Student: What chemical problem does this site on the PadR-like family transcriptional regulator pose?

Tutor: Its largely helical surface mixes leucines, isoleucines and aromatic rings with asparagines, glutamines and threonines. A binder has to cover the greasy patches without stranding the polar groups between them. Every structure and binding change here comes from computation, and none is measured.

Student: The target sequence is: MSTDLGTAEGMESRELVHFVTQQTRFALINNILQHPEQLPSMYELEELNPSVSEATVYKHVQKLIDAGIVKEVALDDDQRRQGYPWKFYGLTENGREFLDDHNLLAAEETLQQIYKTISDKPEKMVKYENAPRPEDA

The starting minibinder is: NRRRRRDDDDDDDDEEIEALLIAIAVYLEQAGIIFRNFPYLPPGAIKIAMEDLRELIRELRRKLA

Co-folded model of the target and the binder:
Amino acid sequence: MSTDLGTAEGMESRELVHFVTQQTRFALINNILQHPEQLPSMYELEELNPSVSEATVYKHVQKLIDAGIVKEVALDDDQRRQGYPWKFYGLTENGREFLDDHNLLAAEETLQQIYKTISDKPEKMVKYENAPRPEDA
Amino acid sequence: NRRRRRDDDDDDDDEEIEALLIAIAVYLEQAGIIFRNFPYLPPGAIKIAMEDLRELIRELRRKLA
Repeated sequence: MSTDLGTAEGMESRELVHFVTQQTRFALINNILQHPEQLPSMYELEELNPSVSEATVYKHVQKLIDAGIVKEVALDDDQRRQGYPWKFYGLTENGREFLDDHNLLAAEETLQQIYKTISDKPEKMVKYENAPRPEDA
Repeated sequence: NRRRRRDDDDDDDDEEIEALLIAIAVYLEQAGIIFRNFPYLPPGAIKIAMEDLRELIRELRRKLA
């Protein structure tokens, strides 16, 4: 990667495109896009990226949050269930608009359709996919 | 219909063609990610990916015509 990791707001468009297309960060954005609610938990993101450490996944999600591309959303305390995730990660309105403007959402519908054909998922993945999400995502 | 108009439309078409070429390249990379996530995808998944790619190519052809 030729750009500074962790670059935040104020990046020029070319720098931000390079930032979001870094291998791990782009995979994470696509993991969000393919998700049925477009709101995976951290556990789902980690499961989909077994070739990188959990710490690395967390680091890149934070970089995407700091850049304003991804948001963390949480269930209210009274909605949380023991043993289920209550924090989820989705695209911000600005992040979605930026990606769309630069044709980085080209496969969004395709990813959604392909994901629906997948029936042979680990039990843990199915559990976390079925965890309730906030309604206003 | 004549192409005699030398206005902003021609410049916009060139930018749209470049954007479509980028979108096709990005599409292929994005599709590759889900195939790496799930290496044993059903034949229906491949059909979906190919049909959607063909639509992008059709759109590019329309802009090049």

Each round alters the incumbent, the best binder so far. What happens with Ile34Phe?

Tutor: It is predicted to impair binding severely. Ile34, on the binder's first helix, nestles against the target's Gln34, Leu111, Ile114 and Tyr115. With phenylalanine, no reliable complex emerges. Perhaps this version of the binder cannot accommodate the ring.

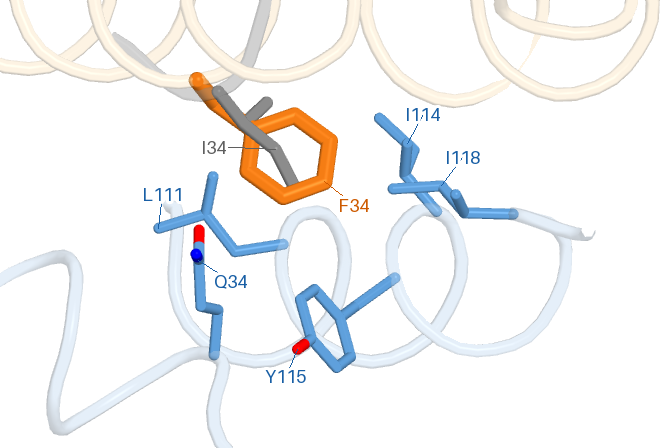
Ile34Phe near the target's Gln34, Leu111, Ile114 and Tyr115, with the old side chain gray, the new one orange and target residues blue. The close-ups each come from a single predicted structure, whose polar contacts are dashed; a bond that most other predictions lack is treated as absent in the text.

Student: What about Ala19Thr with Tyr27His, both on that helix?

Tutor: The pair is far less likely to bind, by the model. Ala19 only grazes the target's Asn103, whereas Tyr27 covers its Ala106, Ala107 and Thr110. That makes the tyrosine the likelier loss, but the variant's placement is uncertain and neither substitution is isolated.

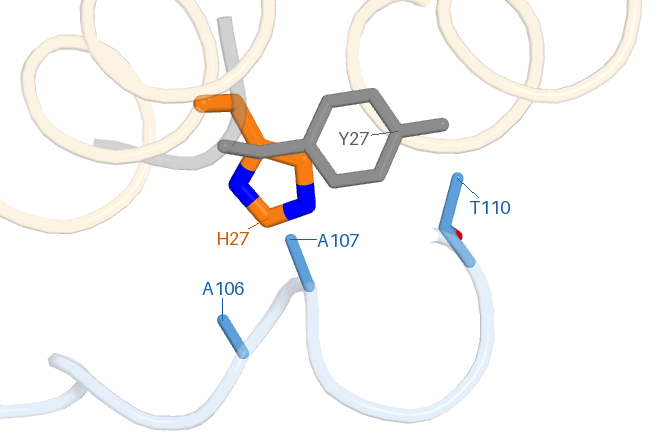
Tyr27His beside the target's Ala106, Ala107 and Thr110.

Student: And Asp52Asn, on the second helix?

Tutor: This is predicted to improve binding, so it becomes the incumbent. Aspartate hydrogen-bonds to the target's Thr110; asparagine bonds to both Thr110 and Gln113. The binder's Tyr27 also gains a bond to Thr110. An amide can donate as well as accept, which plausibly suits these neutral partners.

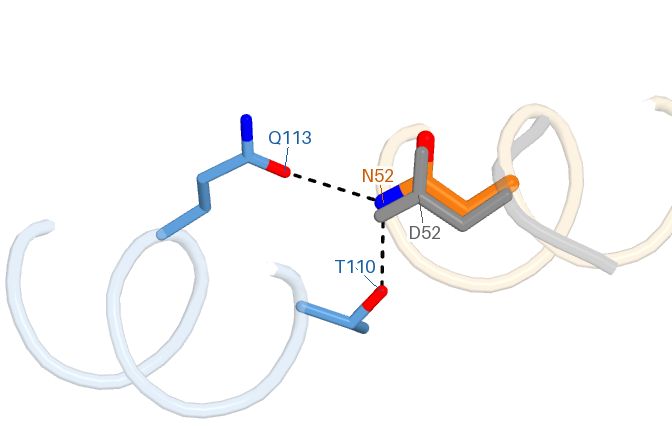
Asp52Asn with the target's Thr110 and Gln113.

Student: With Asn52 in place, how does Ala45Arg fare?

Tutor: Predicted binding diminishes sharply, and no trustworthy arrangement remains. Ala45, on the second helix, rests against the target's Ile114. A charged group may be hard to bury beside that hydrocarbon.

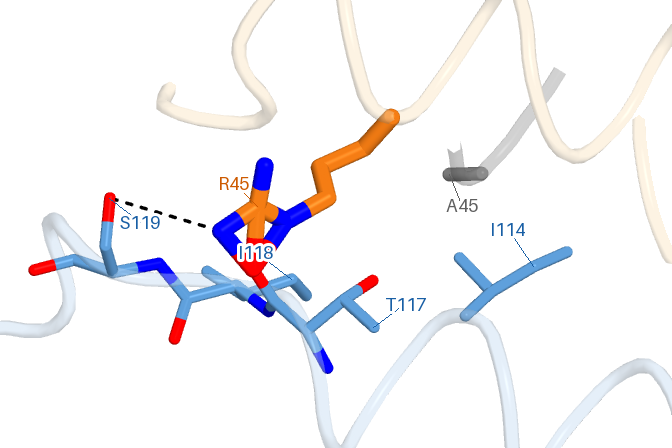
Ala45Arg near the target's Ile114, Thr117 and Ile118.

Student: Ile48Asn, one turn along?

Tutor: By the model, binding becomes much less likely. The binder's Ile48 lies against the target's Gln113 and Ile114, and the variant has no dependable docking. A shorter, polar side chain probably gives up useful hydrophobic cover.

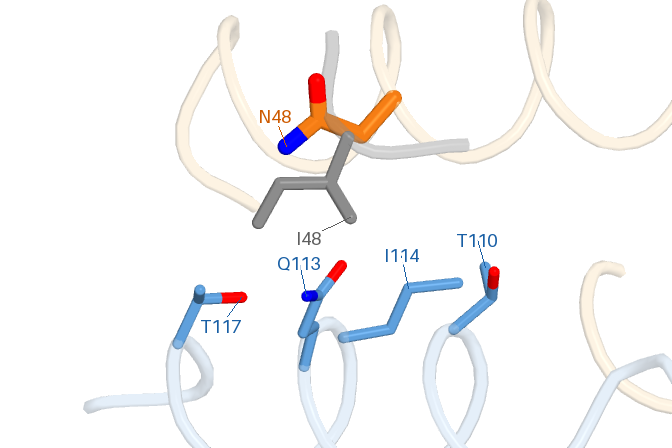
Ile48Asn beside the target's Gln113 and Ile114.

Student: Suppose Ala23Ser and Ala45Leu come together.

Tutor: They are predicted to impair binding greatly. Ala23, on the first helix, just brushes the target's Asn103 and Ala106, while Ala45 meets its Ile114. Without a credible complex, we cannot tell whether the hydroxyl, the added bulk or their combination is responsible.

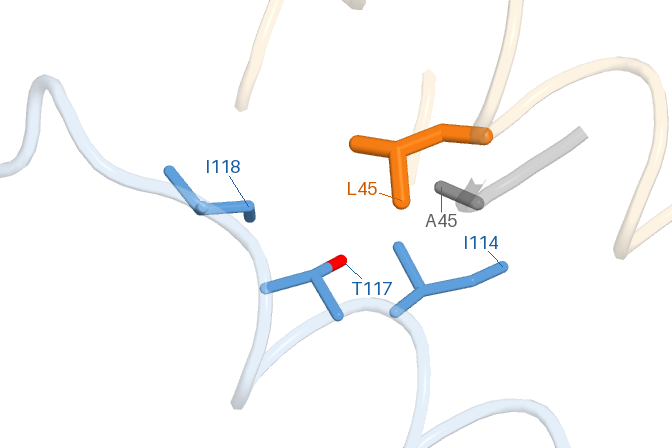
Ala45Leu near the target's Ile114, Thr117 and Ile118.

Student: What does Gly44Glu do?

Tutor: It is predicted to boost binding and is carried forward. Glycine has no consistent contact, while glutamate leans on the target's Thr117. Replacing flexible glycine may also steady the binder's second helix.

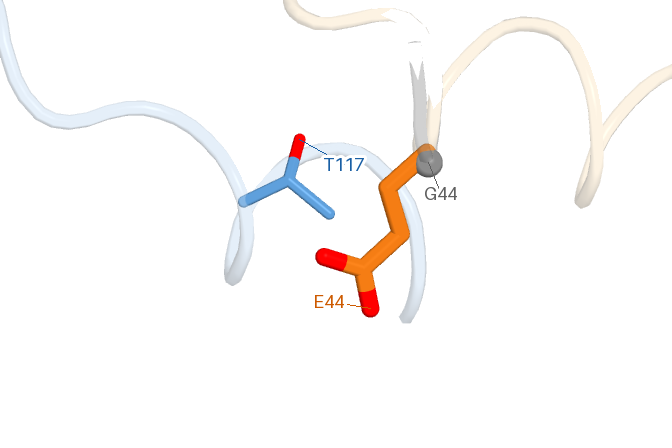
Gly44Glu beside the target's Thr117.

Student: How about Tyr27His alone?

Tutor: The model finds it far less likely to bind. Yet histidine keeps tyrosine's contacts with the target's Ala106, Ala107 and Thr110, hydrogen bond included. The losses lie nearby: the binder's Ala23, Val26 and Gln30 stop resting on the target's Asn103, Ala106 and Phe26, respectively. Tyrosine may help seat the whole helix, though these contacts hardly explain so large a drop.

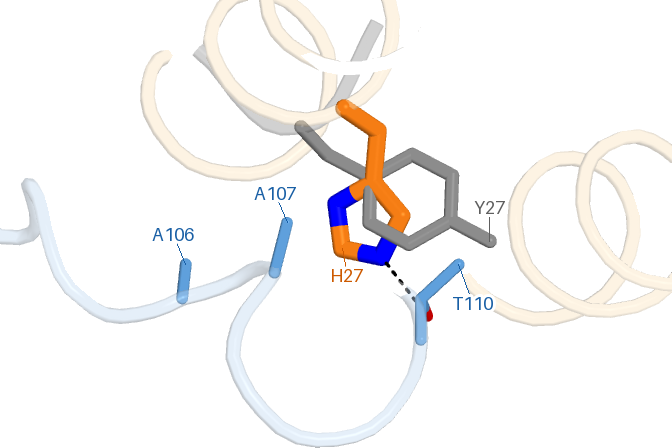
Tyr27His against the target's Ala106, Ala107 and Thr110.

Student: What comes of Ile34Leu with Ala45Gly?

Tutor: Predicted binding is about the same, so the incumbent stays. Leucine keeps the target's Leu111 and Ile114 but loses its Gln34 and Tyr115, and glycine only skims Ile114. The binder's Gln30, Ala49 and Asn52 gain packing while its Ala23, Val26 and Tyr27 lose some, so the shifts may cancel.

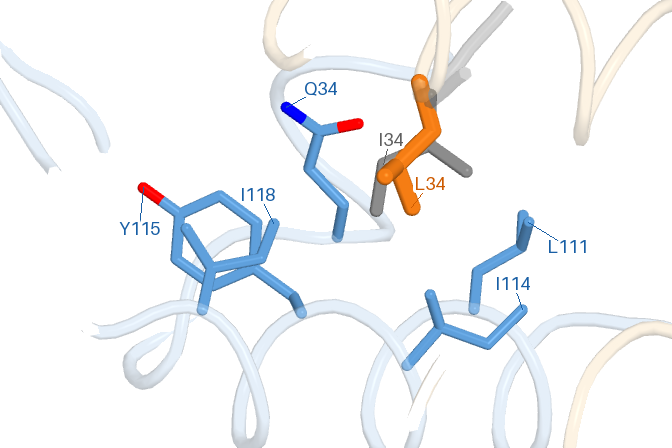
Ile34Leu among the target's Gln34, Leu111, Ile114 and Tyr115.

Student: And a round with Ile22Lys and Tyr27Met?

Tutor: That is predicted to diminish binding heavily, leaving no reliable complex. Ile22, on the first helix, has only marginal contact with the target's Asn103. Methionine lacks the ring and hydroxyl that Tyr27 presents to the target's Thr110, a plausible cause, although the lysine could contribute.

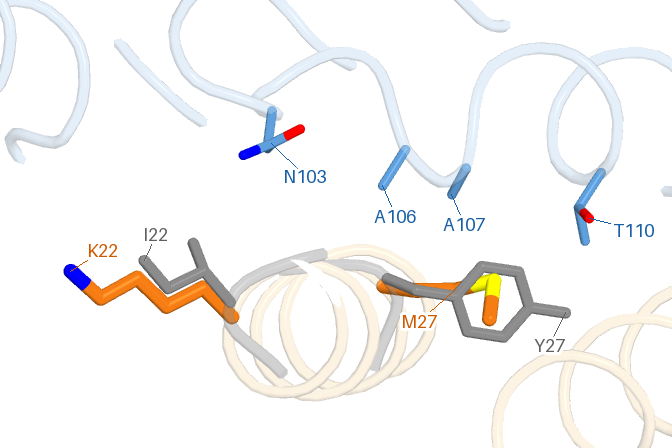
Tyr27Met and Ile22Lys, laid onto the earlier design's pose, near the target's Asn103, Ala106, Ala107 and Thr110.

Student: What about Phe38Arg and Pro42Glu, in the loop between the helices?

Tutor: Binding is much less likely, by the model, and the binder's position is unresolved. Phe38 sits among the target's Leu48, Tyr115, Ile118 and Lys121, while Pro42 touches its Thr117. Arginine brings positive charge to a greasy patch beside a lysine, and losing proline may loosen the loop. Either could hurt.

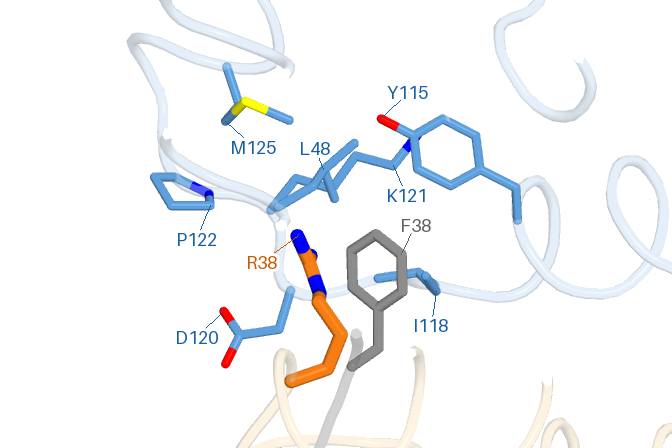
Phe38Arg near the target's Leu48, Tyr115, Ile118 and Lys121.

Student: What if Glu29Ile accompanies Ile34Phe?

Tutor: Together they are predicted to improve binding, and both enter the incumbent. On the first helix, Ile29 replaces a charged side chain against the target's Phe26, plausibly a better match for that ring. Phe34 keeps isoleucine's partners and also reaches the target's Ile118. The binder's Ile22 settles onto the target's Asn103, though its Asn37 loses hydrogen bonds to the target's Asn31 and Gln34.

Ile34Phe alone fares very badly earlier, so context evidently matters. Asn52 and Glu44 are also present now, so we cannot credit Ile29 alone for the reversal.

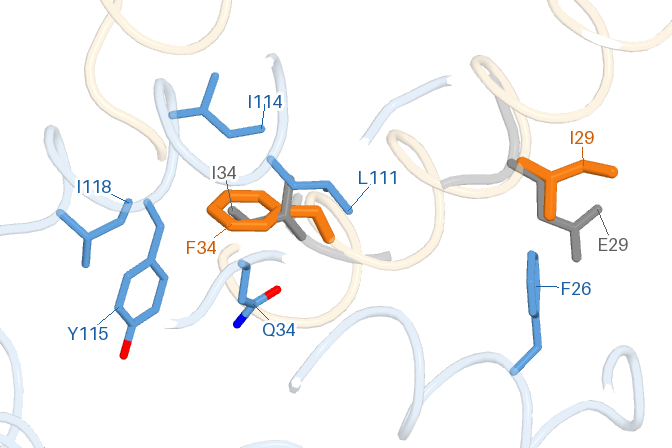
Ile34Phe and Glu29Ile with the target's Phe26, Leu111, Ile114, Tyr115 and Ile118.

Student: How do Ile22Asn and Ile33Ser fare?

Tutor: A large impairment of binding is predicted. Ile22 rests on the target's Asn103, and Ile33, further along the same helix, on its Ala27 and Asn30. Neither replacement holds a lasting contact, and the binder's Gln30 loses its backbone hydrogen bond to that Asn30. Hydrocarbon bulk seems useful even beside polar residues, though the two effects cannot be separated.

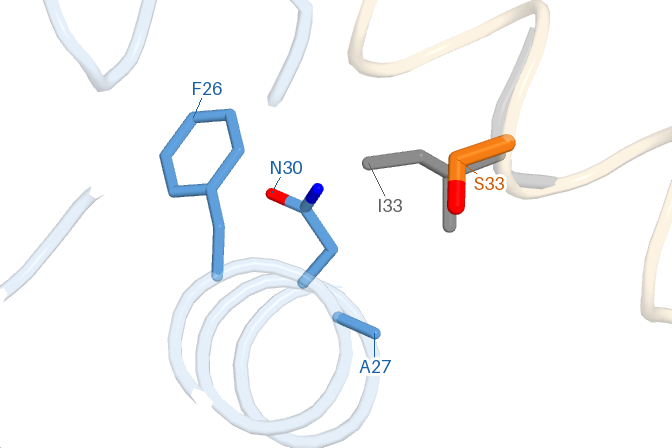
Ile33Ser near the target's Phe26, Ala27 and Asn30.

Student: And Asn37Gln with Ala45Leu?

Tutor: The model sees essentially no change in binding, and neither is kept. At the first helix's end, glutamine retains asparagine's hydrogen bond to the backbone of the target's Leu48 and adds bonds to its Asn31 and Asn49. Leu45 touches the target's Thr117 as well as Ile114, but the binder's Pro42 loses Thr117 and Ile118. Extra hydrogen bonds need not pay, perhaps because they replace bonds to water. Leucine at 45 is evidently tolerable in this setting.

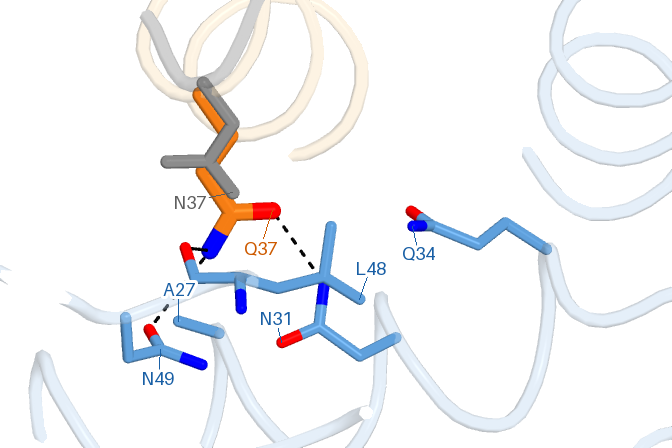
Asn37Gln with the target's Asn31, Leu48 and Asn49.

Student: What does Tyr27Lys bring?

Tutor: It is predicted to diminish binding drastically, with no convincing complex. A flexible, charged chain seems a poor replacement for a broad ring lying over the target's Ala106 and Ala107 and hydrogen-bonding to its Thr110.

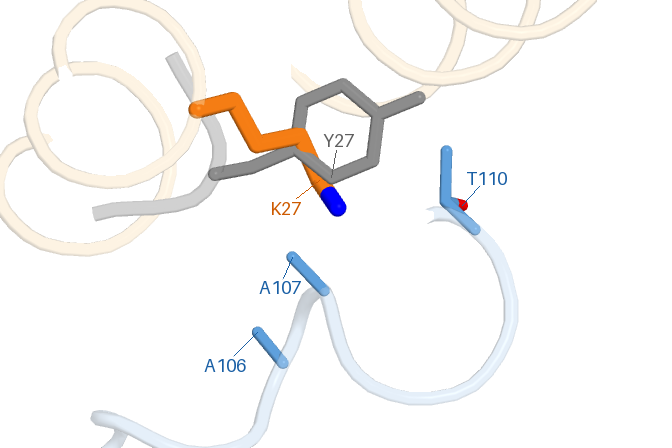
Tyr27Lys near the target's Ala106, Ala107 and Thr110.

Student: And Ala23Lys with Gln30Ala?

Tutor: This design is more likely to bind, by the model, and takes over as incumbent. Lys23 lies along the target's Asn103 and Ala106, which alanine only brushes. Gln30 hydrogen-bonds to the target's Asn30 and the backbone of its Leu104, Ala106 and Ala107; Ala30 gives all that up and makes only faint contact. Those bonds may scarcely repay the cost of burying glutamine, or lysine's reach may outweigh their loss.

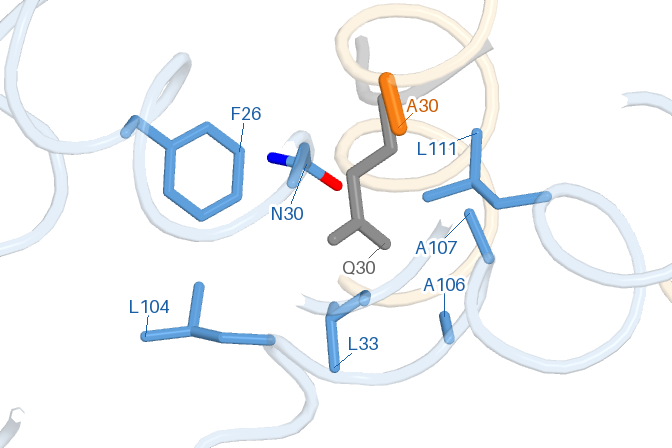
Gln30Ala near the target's Asn30, Leu104, Ala106 and Ala107.

Student: Which design is best overall?

Tutor: That one, carrying Ala23Lys, Glu29Ile, Gln30Ala, Ile34Phe, Gly44Glu and Asp52Asn. It is predicted to bind far better than the start, with a confidently modelled interface.

Its sequence is: NRRRRRDDDDDDDDEEIEALLIKIAVYLIAAGIFFRNFPYLPPEAIKIAMENLRELIRELRRKLA

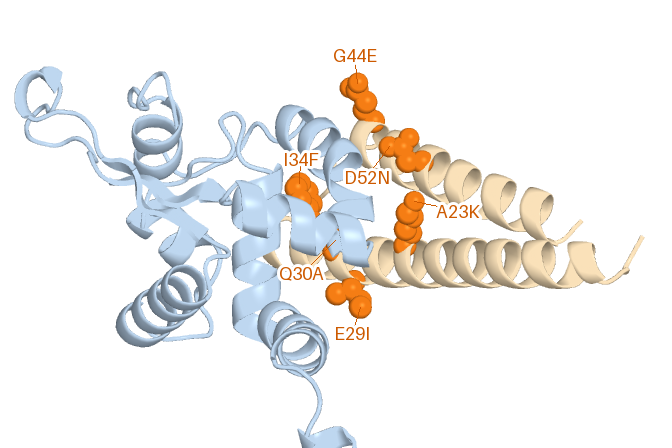
The whole final complex, with the target pale blue, the binder pale orange and side chains that differ from the start as orange spheres.

Student: So what does this target want from a binder?

Tutor: The predictions favor hydrophobic cover with a few neutral hydrogen bonds. Tyrosine at binder position 27 is the clearest preference, meeting the target's Ala107 and Thr110. The binder's Phe34 and Phe38 cover the patch formed by the target's Leu48, Leu111, Ile114, Tyr115 and Ile118, although phenylalanine at 34 depends on context. Isoleucine suits binder position 48, against the target's Ile114, and, judging from paired substitutions, positions 22, 29 and 33.

Among the binder's polar residues, the predictions favor asparagine at 52 for the target's Thr110 and Gln113, glutamate at 44 for its Thr117, and Lys23 paired with a small Ala30. Either amide serves at 37, bonding to the backbone of the target's Leu48.

They disfavor replacing the binder's Tyr27, putting arginine at 45 or asparagine at 48, and charging the loop at 38 and 42 together. Nor do they reward hydrogen bonds merely for being more numerous.